# A minibinder for an Actinomycetes helix-turn-helix protein

The starting design is a 93-residue minibinder of three helices that lies against a helix-turn-helix domain-containing protein from Actinomycetes. Every structure and binding change described here is a computational prediction, not an observation.

Target sequence: MTSRQRPSAARPLSLAPSQAAPPALPQRYLSPEDVAALFGVPLETVYQWRRKRTGPPGFRVGRHLRYDPNAVAQWVADQTGEAA

Starting design: EEEEDEEEEEKDRKRLRRLLKILMVLLRIAQMDEKEERESNRAGRRYYRRMIRRILRNMASIMSQIEPIMKKRGMTLKEYERMKREYLKLLRQ

The two are predicted to dock like this:
């Protein structure tokens, strides 16, 4: 019975000490409030999108949720069913 | 048969509203990028110009879907024409 010999090893190729995220160009990222204003929805809706994973892509910088405007633009464009 | 025509018209109007909303959001982001471009050094201006051109390409695709619907339904929408003018301004850069 060989398939049992190696249990799954932990592989937390951790970014470990939470250092600066991957480089982004010096550009302005959007806050959740900015996204809410952009789409004309309540801030609560933006947070619901995060929980349901149904809205534009965001990422965290520390504890703060941020959005790359150009990733948001691409996500919005894909809503026509063209890209993807 | 009459019911099918009205259903298709409602479907066209719903699609048009969705496409207009998408176009509006893209325009707003392109305008944000234009403001950032104006305030940037040379490297930043190249970056934002590239981002703007990508957004404009997507906007053109959406506009090509909007205009046939407007023509089919005999519609003229002032908000669309305004966004088209803003698109053309950004394109000239």
């Amino acid at each position: 019975m060989t398939s049992r010999q190696r249990p799954s090893a932990a592989r937390p190729l951790s970014l470990a000490p939470s250092q600066a995220a991957p480089p982004a160009l010096p550009q302005r990222y959007l806050s959740p409030e900015d996204v809410a204003a952009l789409f004309g929805v309540p801030l609560e809706t933006v947070y619901q999108w995060r929980r349901k994973r149904t809205g534009p892509p965001g990422f965290r910088v520390g504890r703060h949720l941020r959005y790359d405007p150009n990733a948001v633009a691409q996500w919005v464009a894909d809503q026509t069913g063209e890209a993807a | 048969e009459e019911e099918e025509d009205e259903e298709e018209e409602e479907k066209d109007r719903k699609r048009l509203r969705r496409l207009l909303k998408i176009l509006m959001v893209l325009l707003r982001i392109a305008q944000m990028d234009e403001k950032e471009e104006r305030e940037s050094n040379r490297a930043g201006r190249r970056y934002y110009r590239r981002m703007i051109r990508r957004i404009l390409r997507n906007m053109a695709s959406i506009m090509s879907q909007i205009e046939p619907i407007m023509k089919k339904r005999g519609m003229t929408l002032k908000e669309y024409e305004r966004m088209k003018r803003e698109y053309l301004k950004l394109l000239r850069q």

Binder helix 1 sets I22, V25, L26 and I29 against a largely nonpolar surface that includes target L38, F39, P69, V72, A73 and V76. Beside them, binder R18, K21 and R28 hydrogen-bond to the backbone of target Q79, F39 and L38, respectively. On helix 2, binder M51, I55, N58 and I62 follow the target helix from N70 to T80, while binder Y47 and Y48 meet the target loop around Q27. Substitutions always refer to the binder, and each variant is made from and compared with the baseline, the best design so far.

1. M51I is predicted to impair binding severely. Both side chains pack against target N70 from helix 2, but the variant loses the distant hydrogen bond from binder R18 to the backbone of target Q79. A stiff, β-branched isoleucine may fit less well than flexible methionine and shift the binder. The starting design remains the baseline.

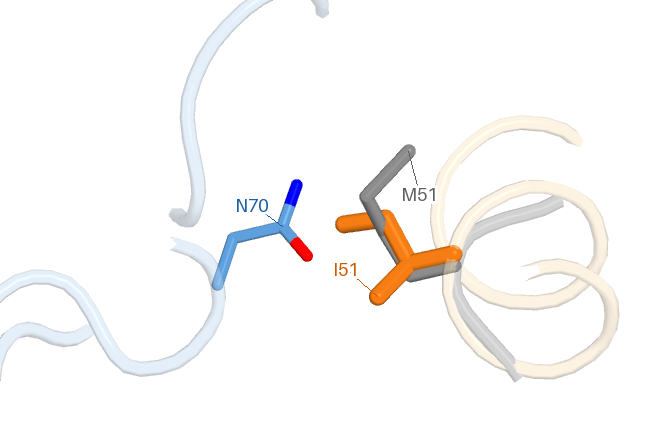
M51I beside target N70, with the old binder laid onto the new pose; close-ups show the old side chain in gray, the new one in orange and target residues in blue. In every panel, a dashed line is a polar contact in that particular model; only those that persist from model to model count as bonds in the text.

2. N58V is expected to reduce affinity and is not kept. The asparagine on helix 2 rests on target A77 and hydrogen-bonds to target Q74, whereas valine can only do the former. The bond from binder Y47 to target Q27 also disappears. Losing these polar links probably accounts for the decline.

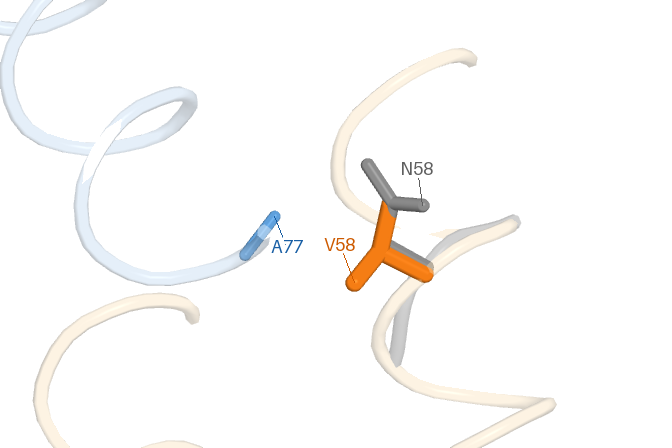
N58V and target A77, with the old binder laid onto the new pose.

3. D33N brings a predicted gain. The aspartate on helix 1 only grazes target N70, while asparagine forms a hydrogen bond with it. The two are nearly the same size, but the neutral amide can donate as well as accept, and it likely costs less to withdraw from water. This variant becomes the baseline.

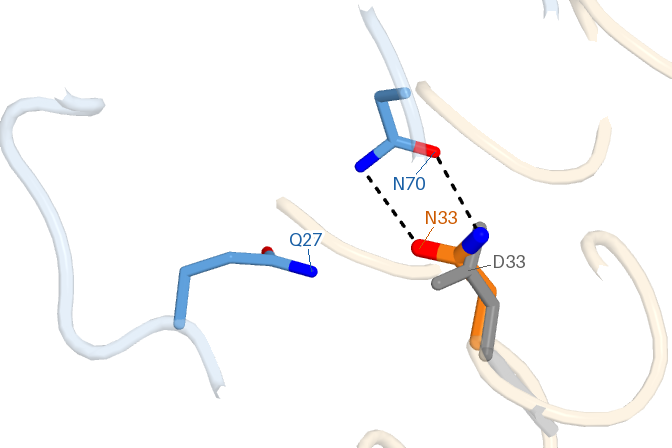
D33N with target Q27 and N70.

4. V25I+Y48L+E86A is inferior by the score and is dropped. Isoleucine at 25 covers the same target residues as valine: L38, F39 and V76. Position 86, on helix 3, has no lasting target contact in either form. The visible change is at 48, where tyrosine lies against target Q27 but leucine only brushes target P26. That makes Y48L a suspect, though it is not tested separately.

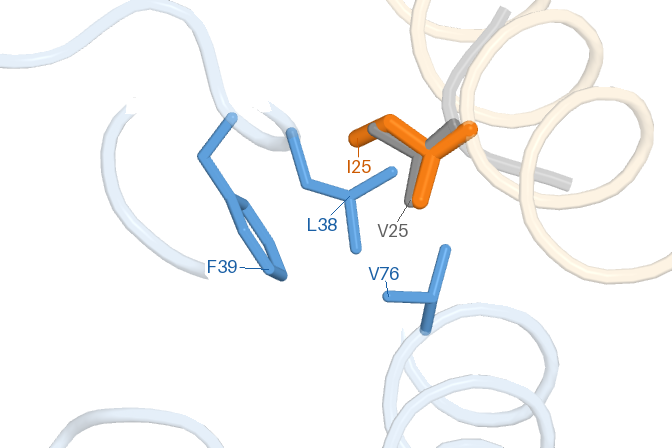
V25I with target L38, F39 and V76.

5. L19V is predicted to be very damaging, and the model can no longer place the binder reliably. This helix 1 leucine makes only marginal contact with target T80, so its contacts do not explain the result. Valine is shorter and a poorer helix former, which could disturb the binder's own structure. Leucine stays.

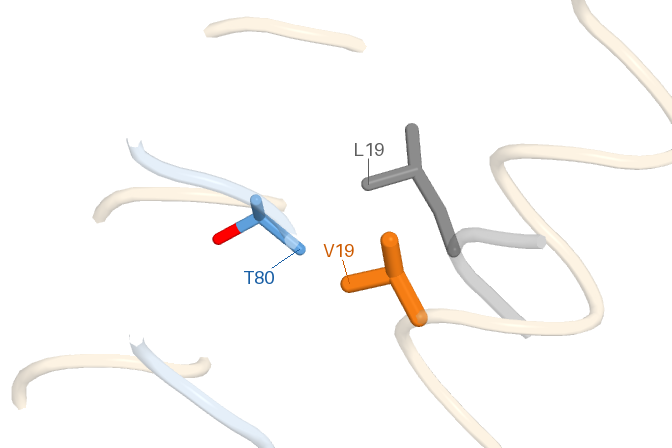
L19V near target T80, with the variant laid onto the earlier design's pose.

6. L26V+R28N+Y48F gives a large predicted loss, leaves the binding mode uncertain and is discarded. In the baseline, binder L26 sits on target A73 and V76, binder R28 lies along target L38 and bonds to its backbone, and binder Y48 rests on target Q27. The first two substitutions shorten the side chain and the third removes a hydroxyl. Any of them could contribute.

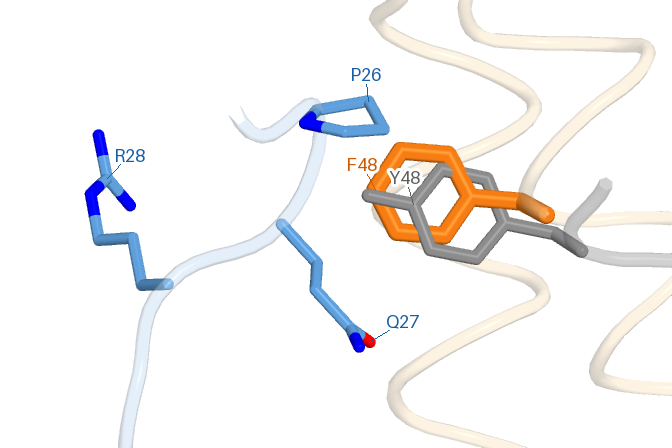
Y48F with target P26, Q27 and R28.

7. V25I+Q65K+K89E is expected to enhance affinity. Isoleucine at 25 again meets target L38, F39 and V76, now with slightly more nonpolar bulk than valine. On helix 2, Q65 scarcely reaches target T80, but the longer lysine hydrogen-bonds to it. Position 89 on helix 3 makes no steady target contact with either charge. The new bond is a plausible contributor, although no substitution is isolated. All three enter the baseline.

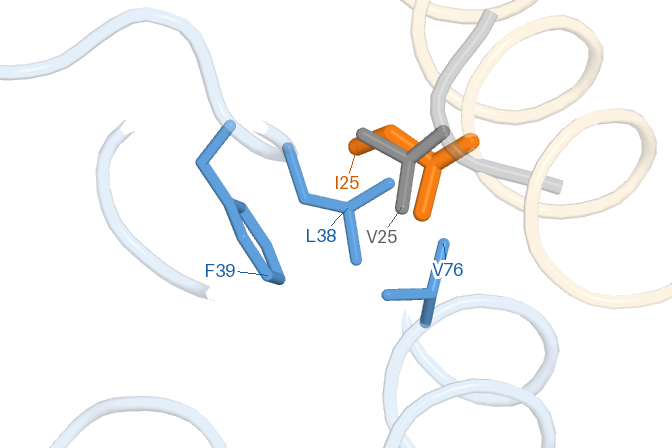
V25I against target L38, F39 and V76.

8. R18K+I22F+N58D is far inferior by the score, with no dependable model of the complex. Binder R18 had bonded to the backbone of target Q79, binder I22 had packed on target V76 and T80, and binder N58 had bonded to target Q74. Lysine has less reach, phenylalanine may crowd the surface and aspartate cannot donate a hydrogen bond. Their effects cannot be separated here, and none is kept.

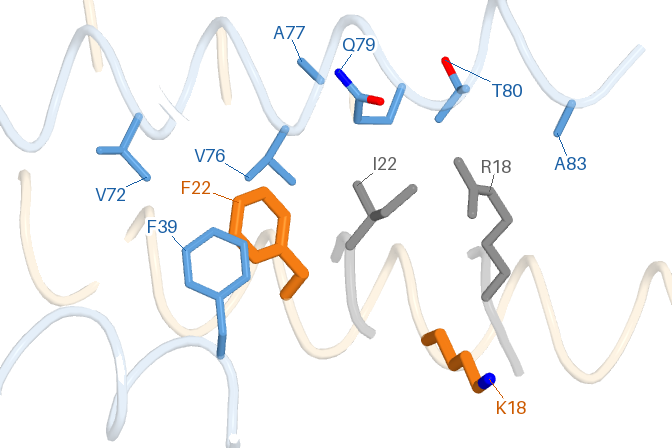
I22F and R18K near target F39, V76, Q79 and T80, with the variant laid onto the earlier design's pose.

9. R13M+E36R+R45A is expected to reduce affinity sharply, and the binder's position becomes uncertain. Binder R13 and R45 have no consistent target contacts, but E36 on helix 1 packs against target R28 and forms a salt bridge with it. Arginine at 36 would put like charges together, a reasonable though unisolated explanation. The baseline stands.

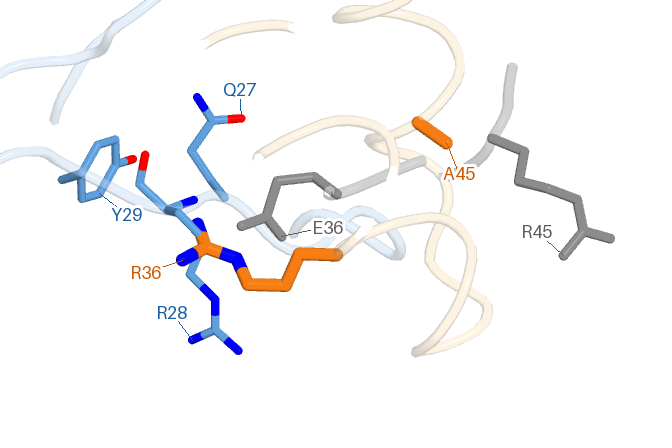
E36R and R45A with target Q27, R28 and Y29, the variant laid onto the earlier design's pose.

10. R18Y+Y47F+I55V produces a large predicted loss and no reliable placement, so it is set aside. Baseline Y47 lies on target L25 and Q27 and hydrogen-bonds to target Q27 and N70; phenylalanine lacks the hydroxyl for such side-chain bonds. The variant also replaces the arginine that reaches the backbone of target Q79 and trims the side chain covering target A73. The damage may be shared.

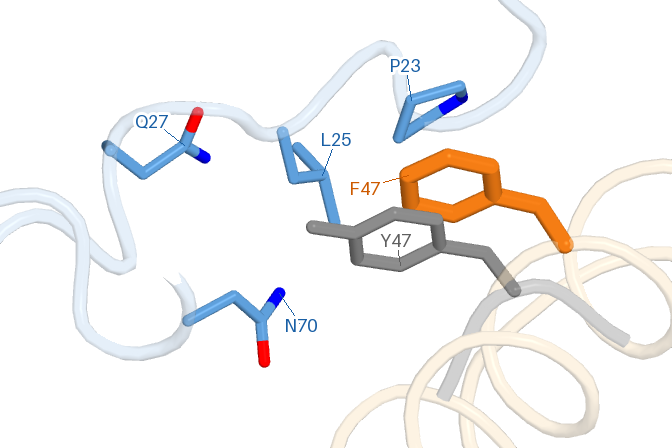
Y47F with target P23, L25, Q27 and N70.

11. E36M+R54K+N58D is predicted to be tolerated, with no clear change. Methionine at 36 still packs on target R28, without the salt bridge. Aspartate at 58 stays on target A77 but loses the bond to target Q74, while lysine at 54 gains a bond to that glutamine, which the arginine had hardly touched. One polar partner may be standing in for another. The baseline is unchanged.

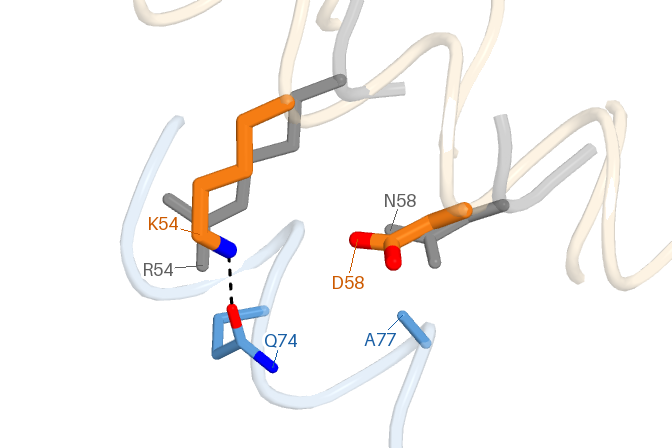
N58D and R54K with target Q74 and A77.

12. N58L is predicted to impair binding and is not adopted. Leucine spreads over target A73, Q74 and A77, and binder R28 regains a bond to the backbone of target L38, but the hydrogen bond to target Q74 is gone. Together with N58V, this suggests that nonpolar contact is a poor replacement for a polar partner to that glutamine.

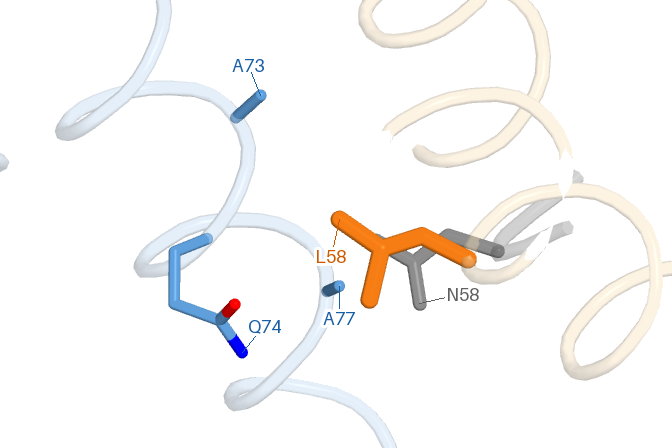
N58L with target A73, Q74 and A77.

13. K11R is about level with the baseline by the score. Neither residue engages the target consistently from this spot early in helix 1, and the positive charge is conserved, so little change makes sense. Lysine is retained.

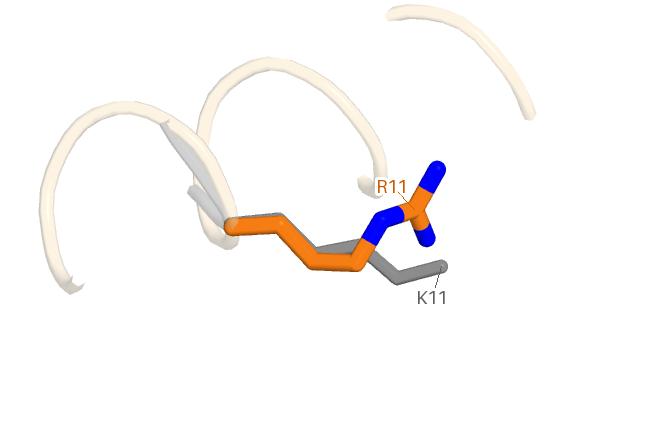
K11R, with the old binder laid onto the new pose and no target residue close enough to draw.

14. G44A leaves predicted affinity essentially unchanged. Glycine on helix 2 has no stable target contact, while alanine's methyl group packs on target P26. The added contact may be too small or peripheral to matter, and it is not carried forward.

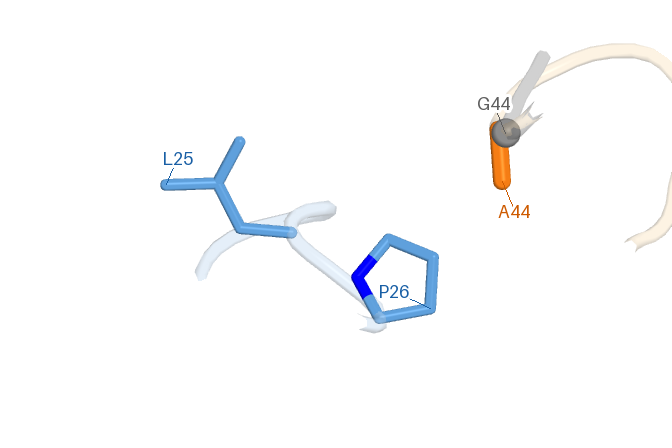
G44A with target L25 and P26.

15. R18T+I29L+R54I is predicted to be highly damaging, and the model settles on no trustworthy arrangement. Binder I29 fits among target L38, P69, V72 and A73, where leucine's different branching may sit poorly. Threonine at 18 is probably too short to reach the backbone of target Q79, and isoleucine at 54 puts a nonpolar group near target Q74. No single cause can be assigned, and the baseline holds.

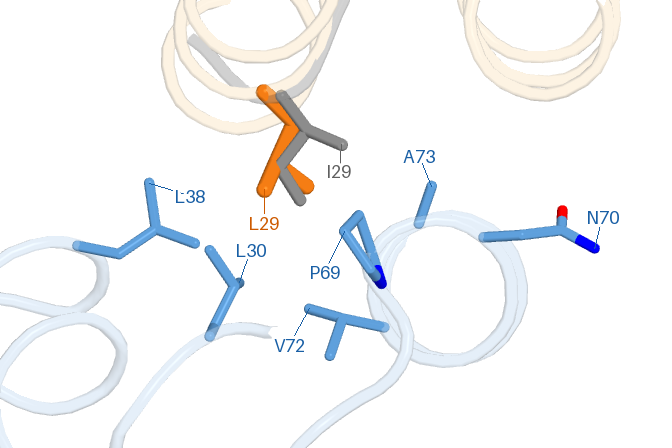
I29L among target L30, L38, P69, N70, V72 and A73.

16. G44T is predicted to be neutral. Threonine makes only glancing contact with target L25 and P26, where glycine has no steady contact. As with alanine, there seems to be room for a small side chain but little reward for it. Glycine stays.

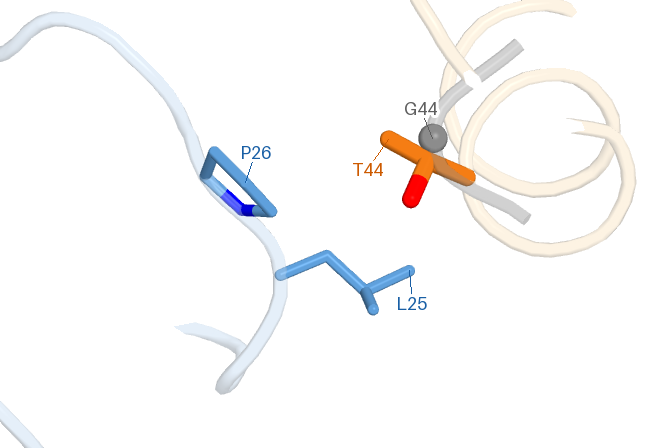
G44T with target L25 and P26.

17. Y48D is expected to reduce affinity greatly, leaving no reliable bound structure. In the current baseline, this helix 2 tyrosine hydrogen-bonds to the backbone of target P26. Aspartate is much shorter, lacks the ring and cannot donate to a backbone carbonyl. The result suggests that tyrosine's reach and chemistry suit this loop, and it is retained.

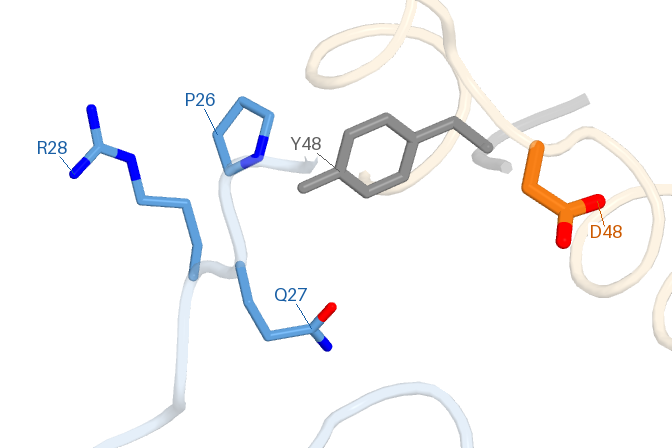
Y48D with target P26, Q27 and R28, the variant laid onto the earlier design's pose.

18. I29T+N58Y+K65L shows a large predicted loss, and the model cannot locate the binder with confidence. Threonine brings a hydroxyl into the nonpolar site around target L38 and V72. Tyrosine is much bulkier than the asparagine that bonds to target Q74, and leucine cannot repeat the lysine's bond to target T80. Each is a possible cause, and none is kept.

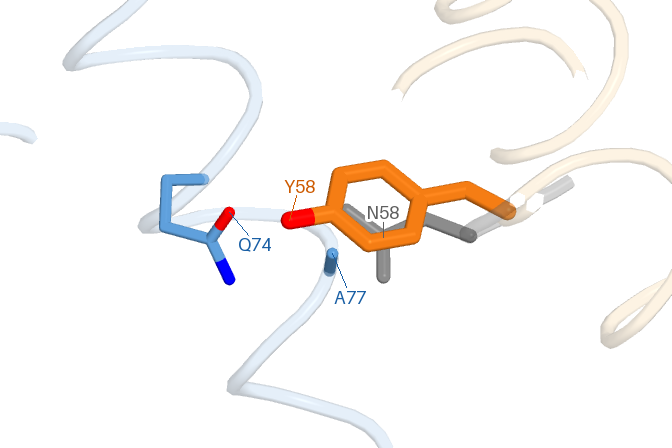
N58Y with target Q74 and A77, the variant laid onto the earlier design's pose.

19. R54K makes no appreciable difference to predicted binding. Like the arginine, lysine only skims target Q74 from helix 2. Its hydrogen bond in variant 11 therefore seems to depend on the accompanying substitutions, perhaps because N58D frees the glutamine. Arginine stays.

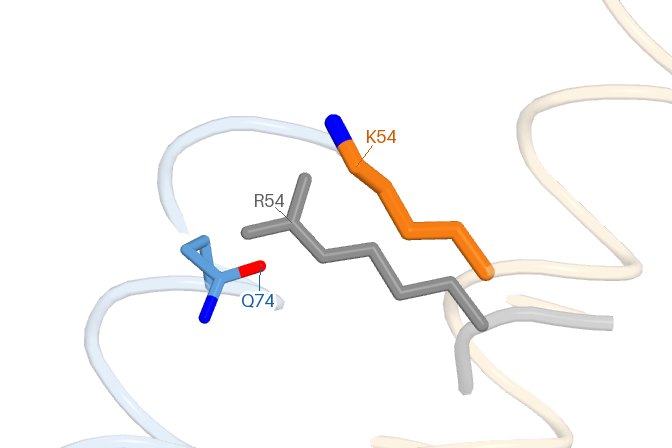
R54K with target Q74.

The best design is variant 7, which carries V25I+D33N+Q65K+K89E relative to the start. It is superior to the starting design by the score, and its interface is predicted with confidence.

Final design: EEEEDEEEEEKDRKRLRRLLKILMILLRIAQMNEKEERESNRAGRRYYRRMIRRILRNMASIMSKIEPIMKKRGMTLKEYERMKREYLELLRQ

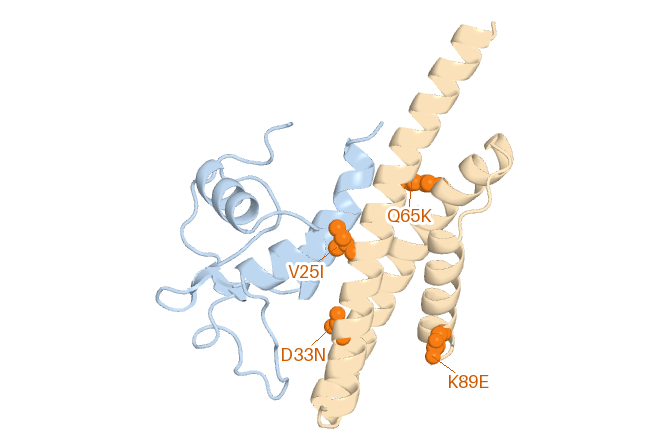
The whole final complex, with the target in pale blue, the binder in pale orange and the side chains that differ from the start as orange spheres.

## What the target wants from a binder

The predictions favor an aliphatic face on helix 1, with binder I22, I25, L26 and I29 covering the surface around target L38, F39, V72, A73 and V76. Helix 2 extends this packing through binder M51, I55 and I62. Support for the exact shapes at 22, 26, 29 and 55 comes only from combined substitutions, whereas methionine at 51 and leucine at 19 each outperform a β-branched replacement tested alone.

Around this core, the predictions favor well-placed polar groups: asparagine at 33 for target N70, asparagine at 58 for target Q74, and tyrosines at 47 and 48 for the target loop at L25 to Q27. Binder R18 and K21 reach the target backbone and binder K65 reaches target T80, though their individual worth is untested. Binder E36 pairs with target R28, but a variant with methionine there is tolerated. Positions 11, 44 and 54 accept the modest changes tried.

The changes to avoid, on these predictions, are valine at 19, isoleucine at 51, aspartate at 48 and a nonpolar residue at 58. A positive charge facing target R28 and loss of the arginine at 18 also call for caution, although both appear only alongside other substitutions.